The target is an R13L1/DRL21-like leucine-rich repeat (LRR) domain-containing protein from Stephania, and the sequence used here may be just one domain of it.

Target sequence: MLKSLEIEHFTNLTELPEWIGNLASLEELEIWRCENLTHLPSKEHMQRLIFLKQLCIEDCPRLEERCRRDGPEWPKISHIHI

The binder is a nanobody (VHH) of 119 residues, starting from this sequence: QVQLVESGGGLVQAGGSLRLSCAASGSLSGVVRMGWYRQAPGKQRELVAAIFSDGVAMYADSVKGRFTISRDNAKNTVYLQMNSLKPGDTAVYYCNLFKSEGDRNEHYWGQGTQVTVSS

Predicted structure:
Amino acid sequence: MLKSLEIEHFTNLTELPEWIGNLASLEELEIWRCENLTHLPSKEHMQRLIFLKQLCIEDCPRLEERCRRDGPEWPKISHIHI
Amino acid sequence: QVQLVESGGGLVQAGGSLRLSCAASGSLSGVVRMGWYRQAPGKQRELVAAIFSDGVAMYADSVKGRFTISRDNAKNTVYLQMNSLKPGDTAVYYCNLFKSEGDRNEHYWGQGTQVTVSS
């Protein structure tokens, strides 16, 4: 049962795969050094991660900008402590 | 504009069973899931079980195999069957309904029902 996932240094990745939403036991998700990443999984898939308590996004400048409170990714994560 | 009415709590001996009910009424468009949280004295409210609108159920590790969440769509009611109860399950249990429409994420809560498990 996977509780923690780290996604690191995928320089060509632009979108996280939707199957992340199938990791129903996930409590921590860390994403770092993914320089071209712009999209989290869909809102519907992110809503399946009901045990997710910690989302850490570092050194992902494009995703960080899009996850700001006024950004397009914010509705997917507004219920999660970042 | 959602109202949640819980019932079914009470006092039970360890090893016993209880069944909680939560009836939802009001504006129910956009419901993503309904479920149960619990809060013991001095602790934070924690998710116990949830059932999504497509019928998928999810459980906290501490209750898997003992608790079962189910849904009656005709009545907009969810149930929590709690078997093999332990003193550590003692808490106020809150029904929760999560709605998501557009950019709005909204949680609605019942008033809570006490479950007390004596040894």
């Amino acid at each position: 049962m996977l509780k923690s996932l780290e996604i690191e240094h995928f320089t060509n990745l632009t979108e996280l795969p939707e199957w992340i939403g199938n990791l129903a036991s996930l409590e921590e998700l860390e994403i770092w050094r993914c320089e071209n990443l712009t999209h989290l999984p869909s809102k519907e898939h992110m809503q399946r991660l009901i045990f997710l308590k910690q989302l850490c996004i570092e050194d992902c400048p494009r995703l960080e900008e899009r996850c700001r409170r006024d950004g397009p990714e914010w509705p997917k994560i507004s219920h999660i402590h970042i | 504009q959602v109202q949640l009415v819980e019932s079914g709590g009470g006092l039970v001996q360890a090893g016993g069973s209880l069944r909680l009910s939560c009836a939802a009424s009001g504006s129910l468009s956009g419901v993503v899931r309904m479920g149960w949280y619990r809060q013991a004295p001095g602790k934070q409210r924690e998710l116990v079980a949830a059932i999504f609108s497509d019928g998928v159920a999810m459980y906290a590790d501490s209750v898997k195999g003992r608790f079962t969440i189910s849904r009656d769509n005709a009545k907009n009611t969810v149930y929590l069957q709690m078997n093999s109860l332990k003193p550590g399950d003692t808490a106020v249990y809150y029904c929760n309904l999560f709605k998501s429409e557009g950019d709005r994420n909204e949680h609605y809560w019942g008033q809570g029902t006490q479950v007390t498990v004596s040894s």

The site combines helical and loop residues of the target. K43, Q47, R48 and S78 lie in helices and offer polar or charged groups, while loops supply the nonpolar A24, I50 and F51 and the charged K3. Numbering runs sequentially along each chain and follows no antibody scheme. All structures and effects on binding here are computed, with each outcome reflecting how a structure prediction model judges the interface, and nothing is measured.

At the outset, the binder's CDR1 and CDR2 rest against target Q47, R48, I50 and A24, and binder D54 forms a salt bridge with target R48. CDR3 hydrogen bonds to target K43, Q47 and S78. The framework also takes part, with binder L47 against target I50 and F51, binder A60 against F51, and binder D61 paired with target K3. Each mutant is made from the running best and compared with it, beginning with the starting design.

R33L, in CDR1, is a poorer predicted binder. The original arginine lies against target I50, and leucine might seem a natural partner for that nonpolar side chain. Yet the model cannot place the mutant on the target with confidence, so there are no new contacts to interpret. Matching one hydrophobic residue to another does not appear to be enough here, and R33 stays.

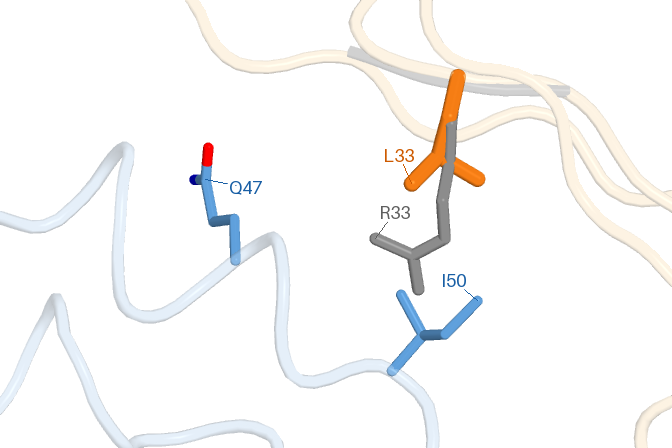
R33L is laid onto the earlier design's pose near target Q47 and I50, with the old side chain in gray, the new one in orange and the target's residues in blue. The close-ups each come from a single predicted structure, whose polar contacts are dashed; only those that persist from model to model count as bonds in the text.

V32I, one position earlier in CDR1, ranks worse. Valine sits against target Q47, and isoleucine keeps its branched shape while adding one carbon. With that small addition the predicted binding mode becomes uncertain. Space beside Q47 may be limited, though no reliable structure is available to show it. The starting design remains the running best.

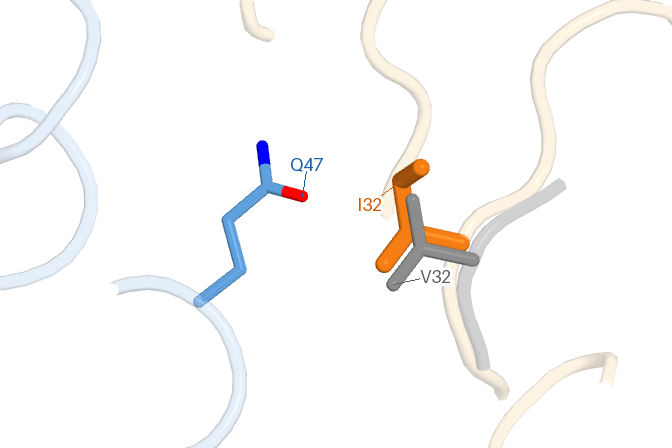
V32I is shown with target Q47.

For R33Y, the predicted effect is positive. Tyrosine lies against target I50 just as arginine does, so the contacts alone do not explain the gain. A flat, fairly rigid ring may cover I50 better than either a flexible arginine or a shorter leucine. Y33 is carried forward in the new running best.

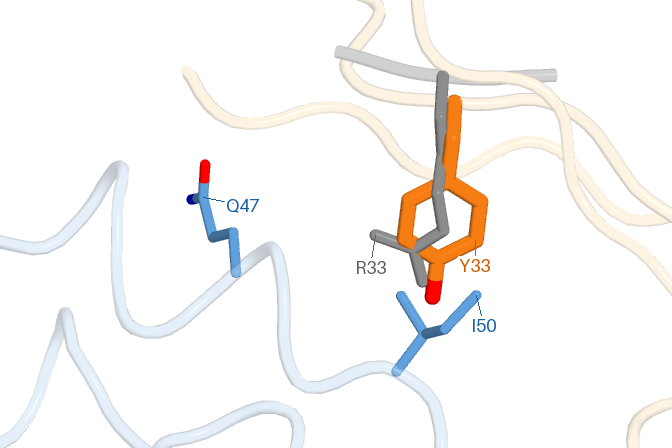
R33Y is shown with target Q47 and I50.

V32L is much less likely to bind, by the model. Valine's contact with target Q47 gives way to a complex with no dependable arrangement. Leucine is the same size as isoleucine but branches farther from the backbone. Since both larger residues fare worse, the likely reading is that this position suits the compact valine, which is kept.

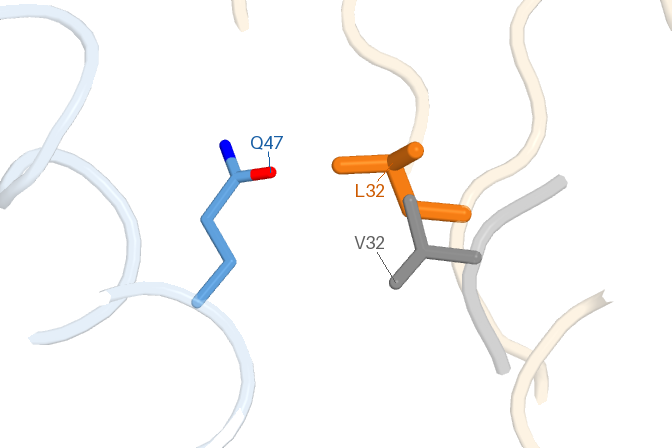
V32L is shown with target Q47.

S100F, in CDR3, ranks far worse. The serine hydrogen bonds to target K43 and Q47, two residues on the same face of a helix. Phenylalanine has no polar side-chain group to offer them and needs much more room, and the model no longer settles on a way to dock the binder. Lost hydrogen bonding, crowding or both could be responsible. S100 is retained.

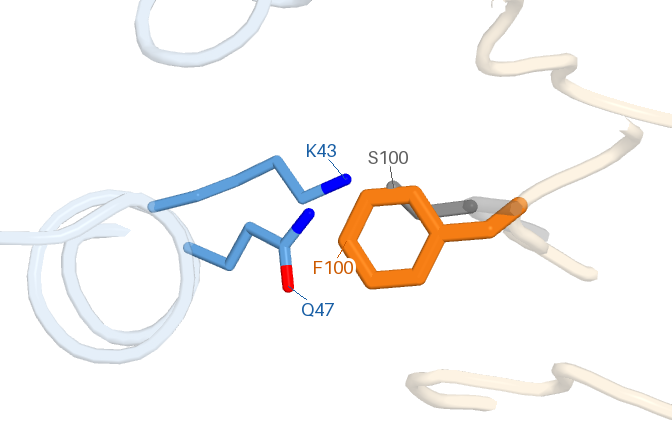
S100F is laid onto the earlier design's pose beside target K43 and Q47.

M58R, in CDR2, gives a better predicted binder. Methionine touches target A24, R48 and I50, whereas arginine keeps A24 and I50 and gives up R48. The gain therefore comes without a new contact or salt bridge. One possibility is that arginine's carbon chain covers the nonpolar pair while its charged tip stays comfortably in water. The running best now carries Y33 and R58.

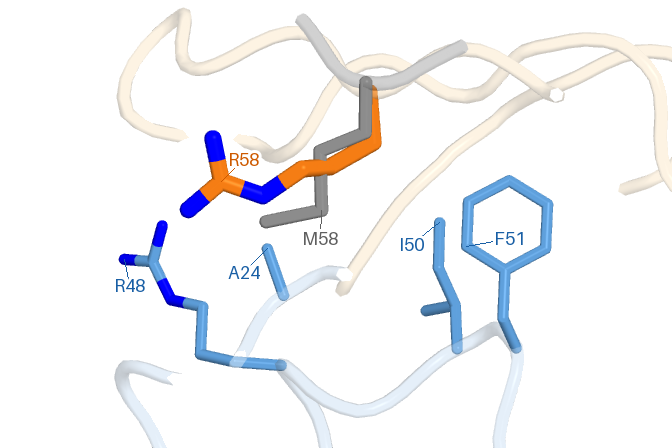
M58R is shown with target A24, R48, I50 and F51.

With N105S, in CDR3, the design is more likely to bind, by the model. Asparagine hydrogen bonds to target S78 and to the backbone of target P75, and serine keeps only the bond to S78. Nearby, however, binder H107 gains a hydrogen bond to the backbone of target H79, and framework W109 comes to rest on target I82. The shorter side chain may let this stretch of the binder settle closer to the target, more than repaying the lost bond. S105 joins the running best.

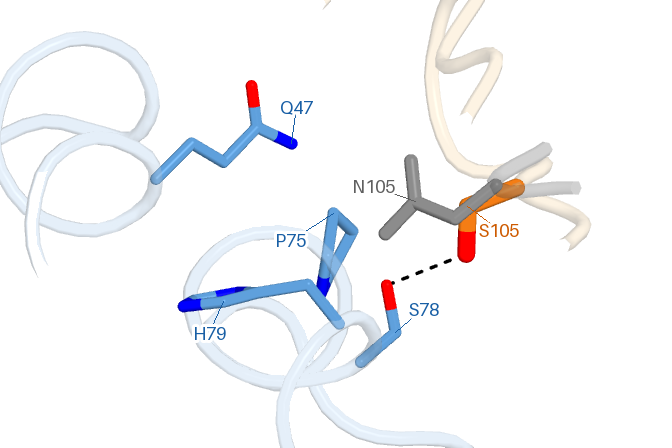
N105S is shown with target Q47, P75, S78 and H79.

The predicted effect of R58A is negative. Arginine spans target A24 and I50, while alanine reaches only I50. The loss suggests that the length of this CDR2 side chain is useful, perhaps because it covers A24 as well. R58 stays.

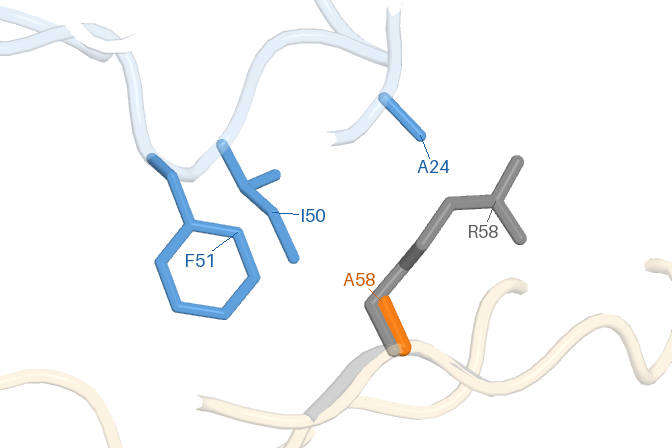
R58A is shown with target A24, I50 and F51.

G102E, in CDR3, ranks about the same as the running best. Glycine hydrogen bonds to target K43 through its backbone. Glutamate could in principle pair with the lysine, but in the modelled complex it only grazes K43, and the backbone bond is gone. Placing an opposite charge nearby does not guarantee a salt bridge. With no clear gain, G102 is kept.

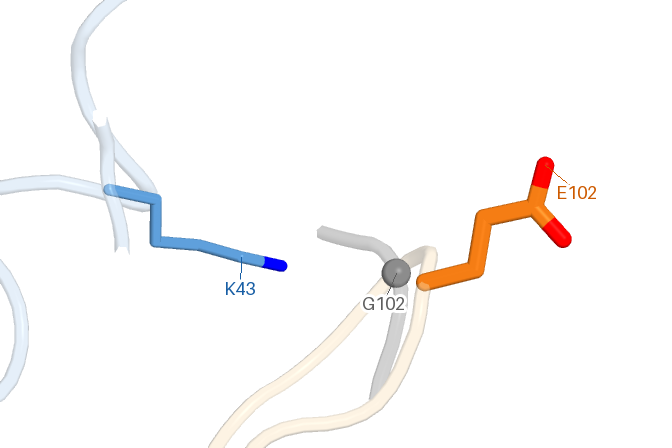
G102E is shown with target K43.

R58F is a much poorer predicted binder. Phenylalanine keeps the contacts with target A24 and I50 and adds target R48, and binder A50 also moves against target I50. These added contacts do not account for the drop. Phenylalanine has the same partners as the earlier methionine, which also ranks below arginine, so touching more of this patch is evidently no advantage in itself. A rigid ring may fit it less well than a flexible chain, and the running best keeps R58.

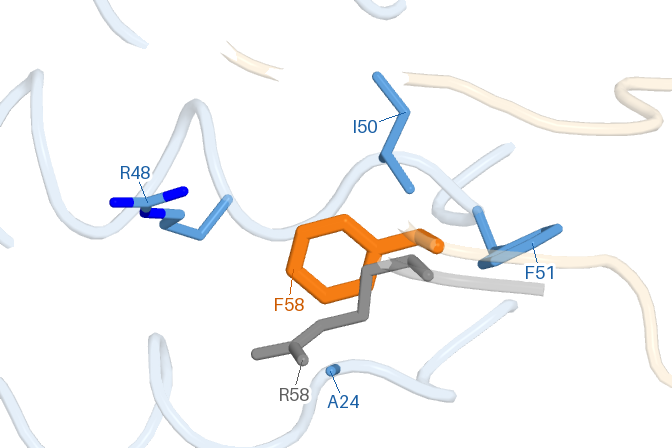
R58F is shown with target A24, R48, I50 and F51.

A50L, in the binder's CDR2, has a strongly negative predicted effect. The alanine only brushes target I50, and leucine makes full contact with it. In exchange, binder F52 loses target I50, binder A60 loses target F51, and the more distant H107 loses its hydrogen bond to the backbone of target H79. The larger side chain seems to act as a wedge, gaining a local contact while displacing others across the interface. A50 is retained.

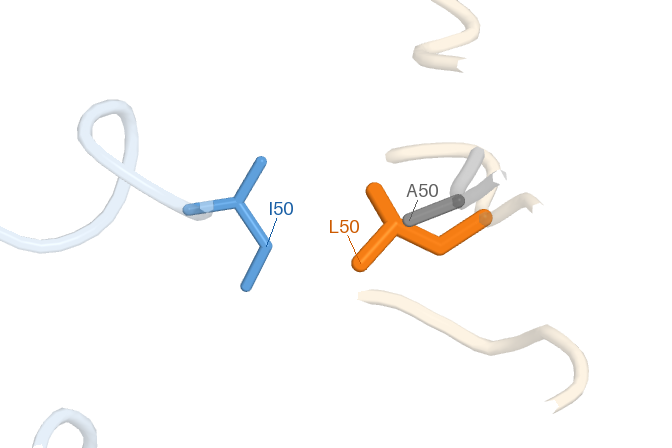
Binder A50L is shown with target I50.

S105T, in CDR3, ranks far better. Threonine preserves serine's hydrogen bond to target S78 and adds a contact with target P75, while binder H107 now also leans against target H79. Threonine differs from serine by a single methyl group, which plausibly fills a small space beside the proline while the hydroxyl goes on serving S78. Its branching may also steady the loop. The running best now carries Y33, R58 and T105.

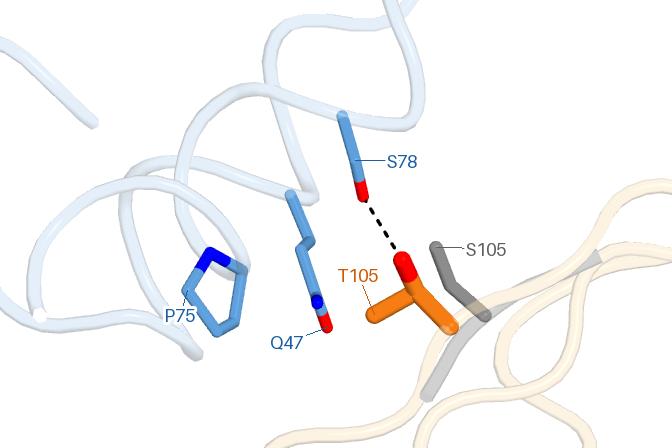
S105T is shown with target Q47, P75 and S78.

R58I makes binding much less likely, by the model. Isoleucine holds on to target I50 but trades target A24 for F51. Although that looks like a good hydrophobic match, its bulk sits close to the backbone and it lacks arginine's reach. With methionine, alanine, phenylalanine and isoleucine all ranking below arginine, this position appears to prefer a long, flexible side chain with a polar end. R58 stays.

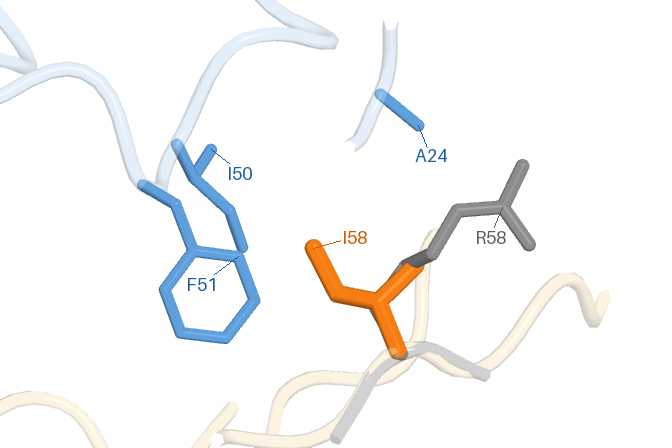
R58I is shown with target A24, I50 and F51.

S100I is a far poorer predicted binder. Serine's hydrogen bonds to target K43 and Q47 depend on a small polar residue sitting close to the helix, and with isoleucine the model finds no convincing placement for the binder. An aliphatic and an aromatic replacement have now both done badly here. Both are larger than serine and lack its hydroxyl, so size and polarity cannot be told apart as causes. The serine is kept.

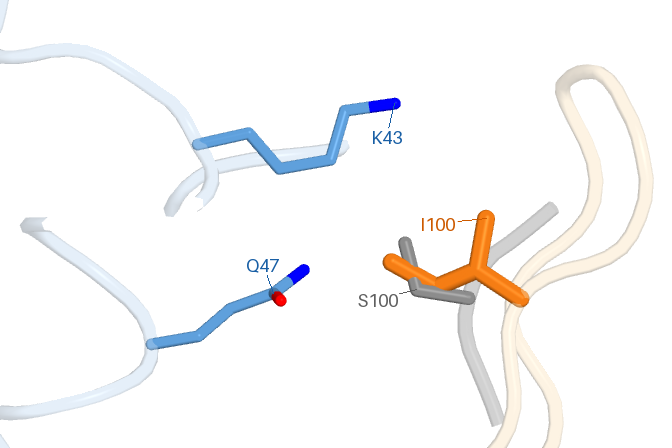
S100I is shown with target K43 and Q47.

For F98N, in CDR3, the predicted effect is strongly negative. In the running best, the phenylalanine ring lies against both target Q47 and H79, whereas asparagine makes no lasting contact with the target. Binder S100 loses its hydrogen bond to target Q47, G102 loses its backbone bond to target K43, and framework Y37 loses its contact with target I82.

CDR2 shifts too, with binder F52 meeting target Q47, V56 meeting target R48, and D54 coming close to the like-charged target E44. Such widespread change suggests that the ring at position 98 helps set the position of the whole binder. F98 remains.

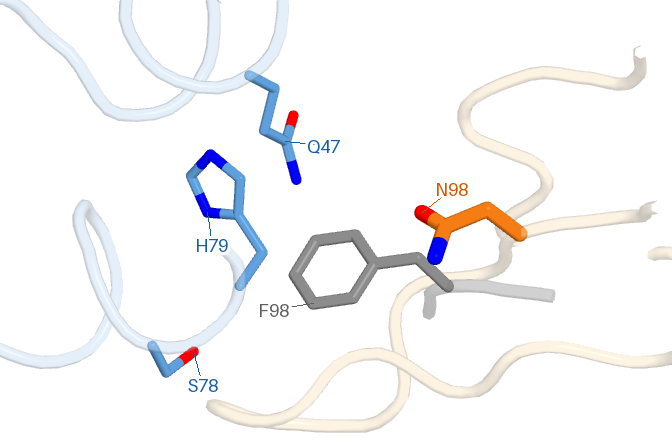
F98N is shown with target Q47, S78 and H79.

F52Q, in CDR2, ranks much worse. Phenylalanine rests against target R48 and I50, and an aromatic face suits both an arginine and a branched hydrocarbon. Glutamine is polar and flexible, and the mutant's position on the target becomes unclear. The loss of that broad nonpolar surface is a reasonable explanation, though the uncertain structure cannot confirm it. F52 is retained.

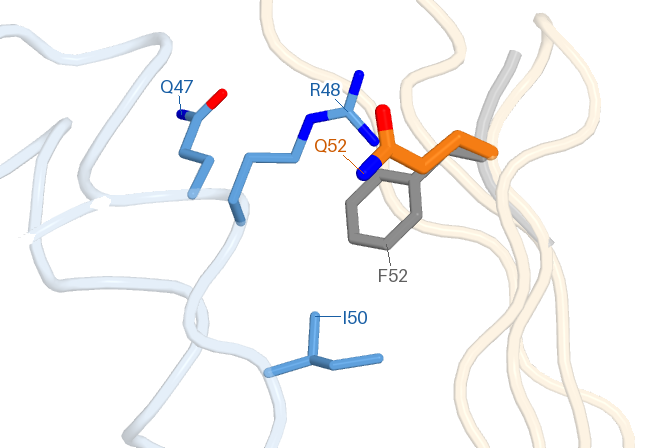
F52Q is laid onto the earlier design's pose near target Q47, R48 and I50.

With T105L, the design is far less likely to bind, by the model. Threonine touches target P75 and hydrogen bonds to target S78. Leucine lies against target S78 and H79 instead, without the hydrogen bond or the proline contact. Binder H107 loses both its backbone hydrogen bond and its packing with target H79, Y37 loses target I82, and R58 ends up near the like-charged target R48. Taken with asparagine, serine and threonine, this points to a position that needs a short hydrogen-bonding side chain and has room for little more than an extra methyl. T105 stays.

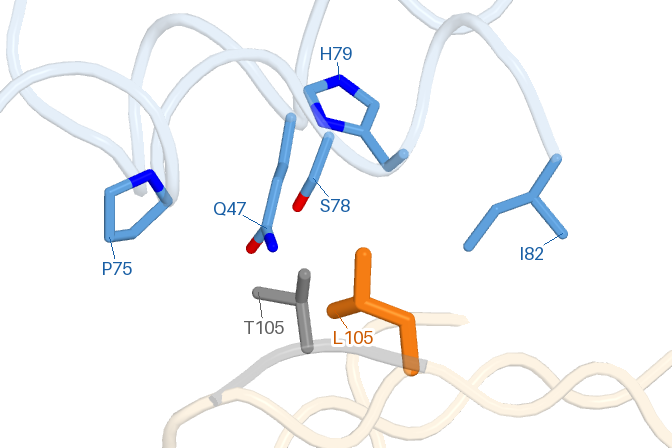
T105L is shown with target Q47, P75, S78, H79 and I82.

The best design overall is R33Y+M58R+N105T, with position 105 reached by way of serine. It ranks far better than the starting design, and its predicted interface is confident.

Final sequence: QVQLVESGGGLVQAGGSLRLSCAASGSLSGVVYMGWYRQAPGKQRELVAAIFSDGVARYADSVKGRFTISRDNAKNTVYLQMNSLKPGDTAVYYCNLFKSEGDRTEHYWGQGTQVTVSS

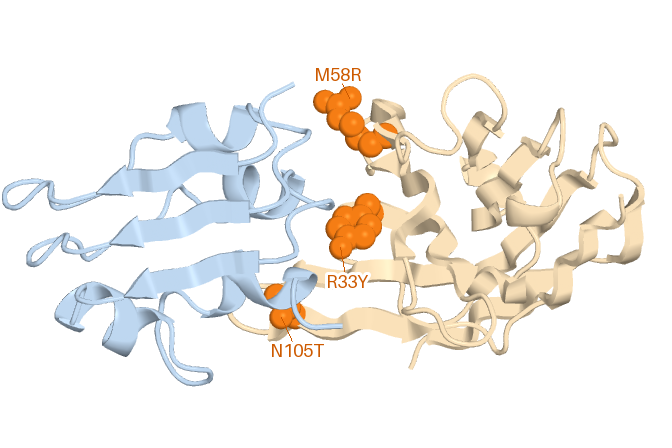
The whole final complex is shown with the target in pale blue, the binder in pale orange and the side chains that differ from the start as orange spheres.

Around target I50, the predictions favor aromatic rings at binder positions 33 and 52, a long, flexible arginine at 58 that also reaches target A24, and a small residue at 50 that leaves its neighbors room. Along the helix bearing target K43 and Q47, they favor a compact valine at 32, a small hydrogen-bonding serine at 100, and a phenylalanine at 98 that spans Q47 and H79. Position 102 accepts either glycine or glutamate.

At target P75 and S78, the preferred partner is threonine at 105, which supplies both a hydroxyl and a small nonpolar group. Binder H107, W109 and Y37 extend the modelled interface over target H79 and I82. Binder L47 and A60 cover target F51, and D54 and D61 form salt bridges with target R48 and K3, although none of these supporting positions is tested by replacement.

The predictions argue against enlarging binder positions 32 and 50, putting bulky hydrophobic residues at 100 or 105, swapping the rings at 52 and 98 for polar amides, and using leucine at 33 or a nonpolar residue at 58. Even beside this target's nonpolar patch, they favor side chains that fit the space and preserve neighboring contacts over those that simply add hydrophobic bulk.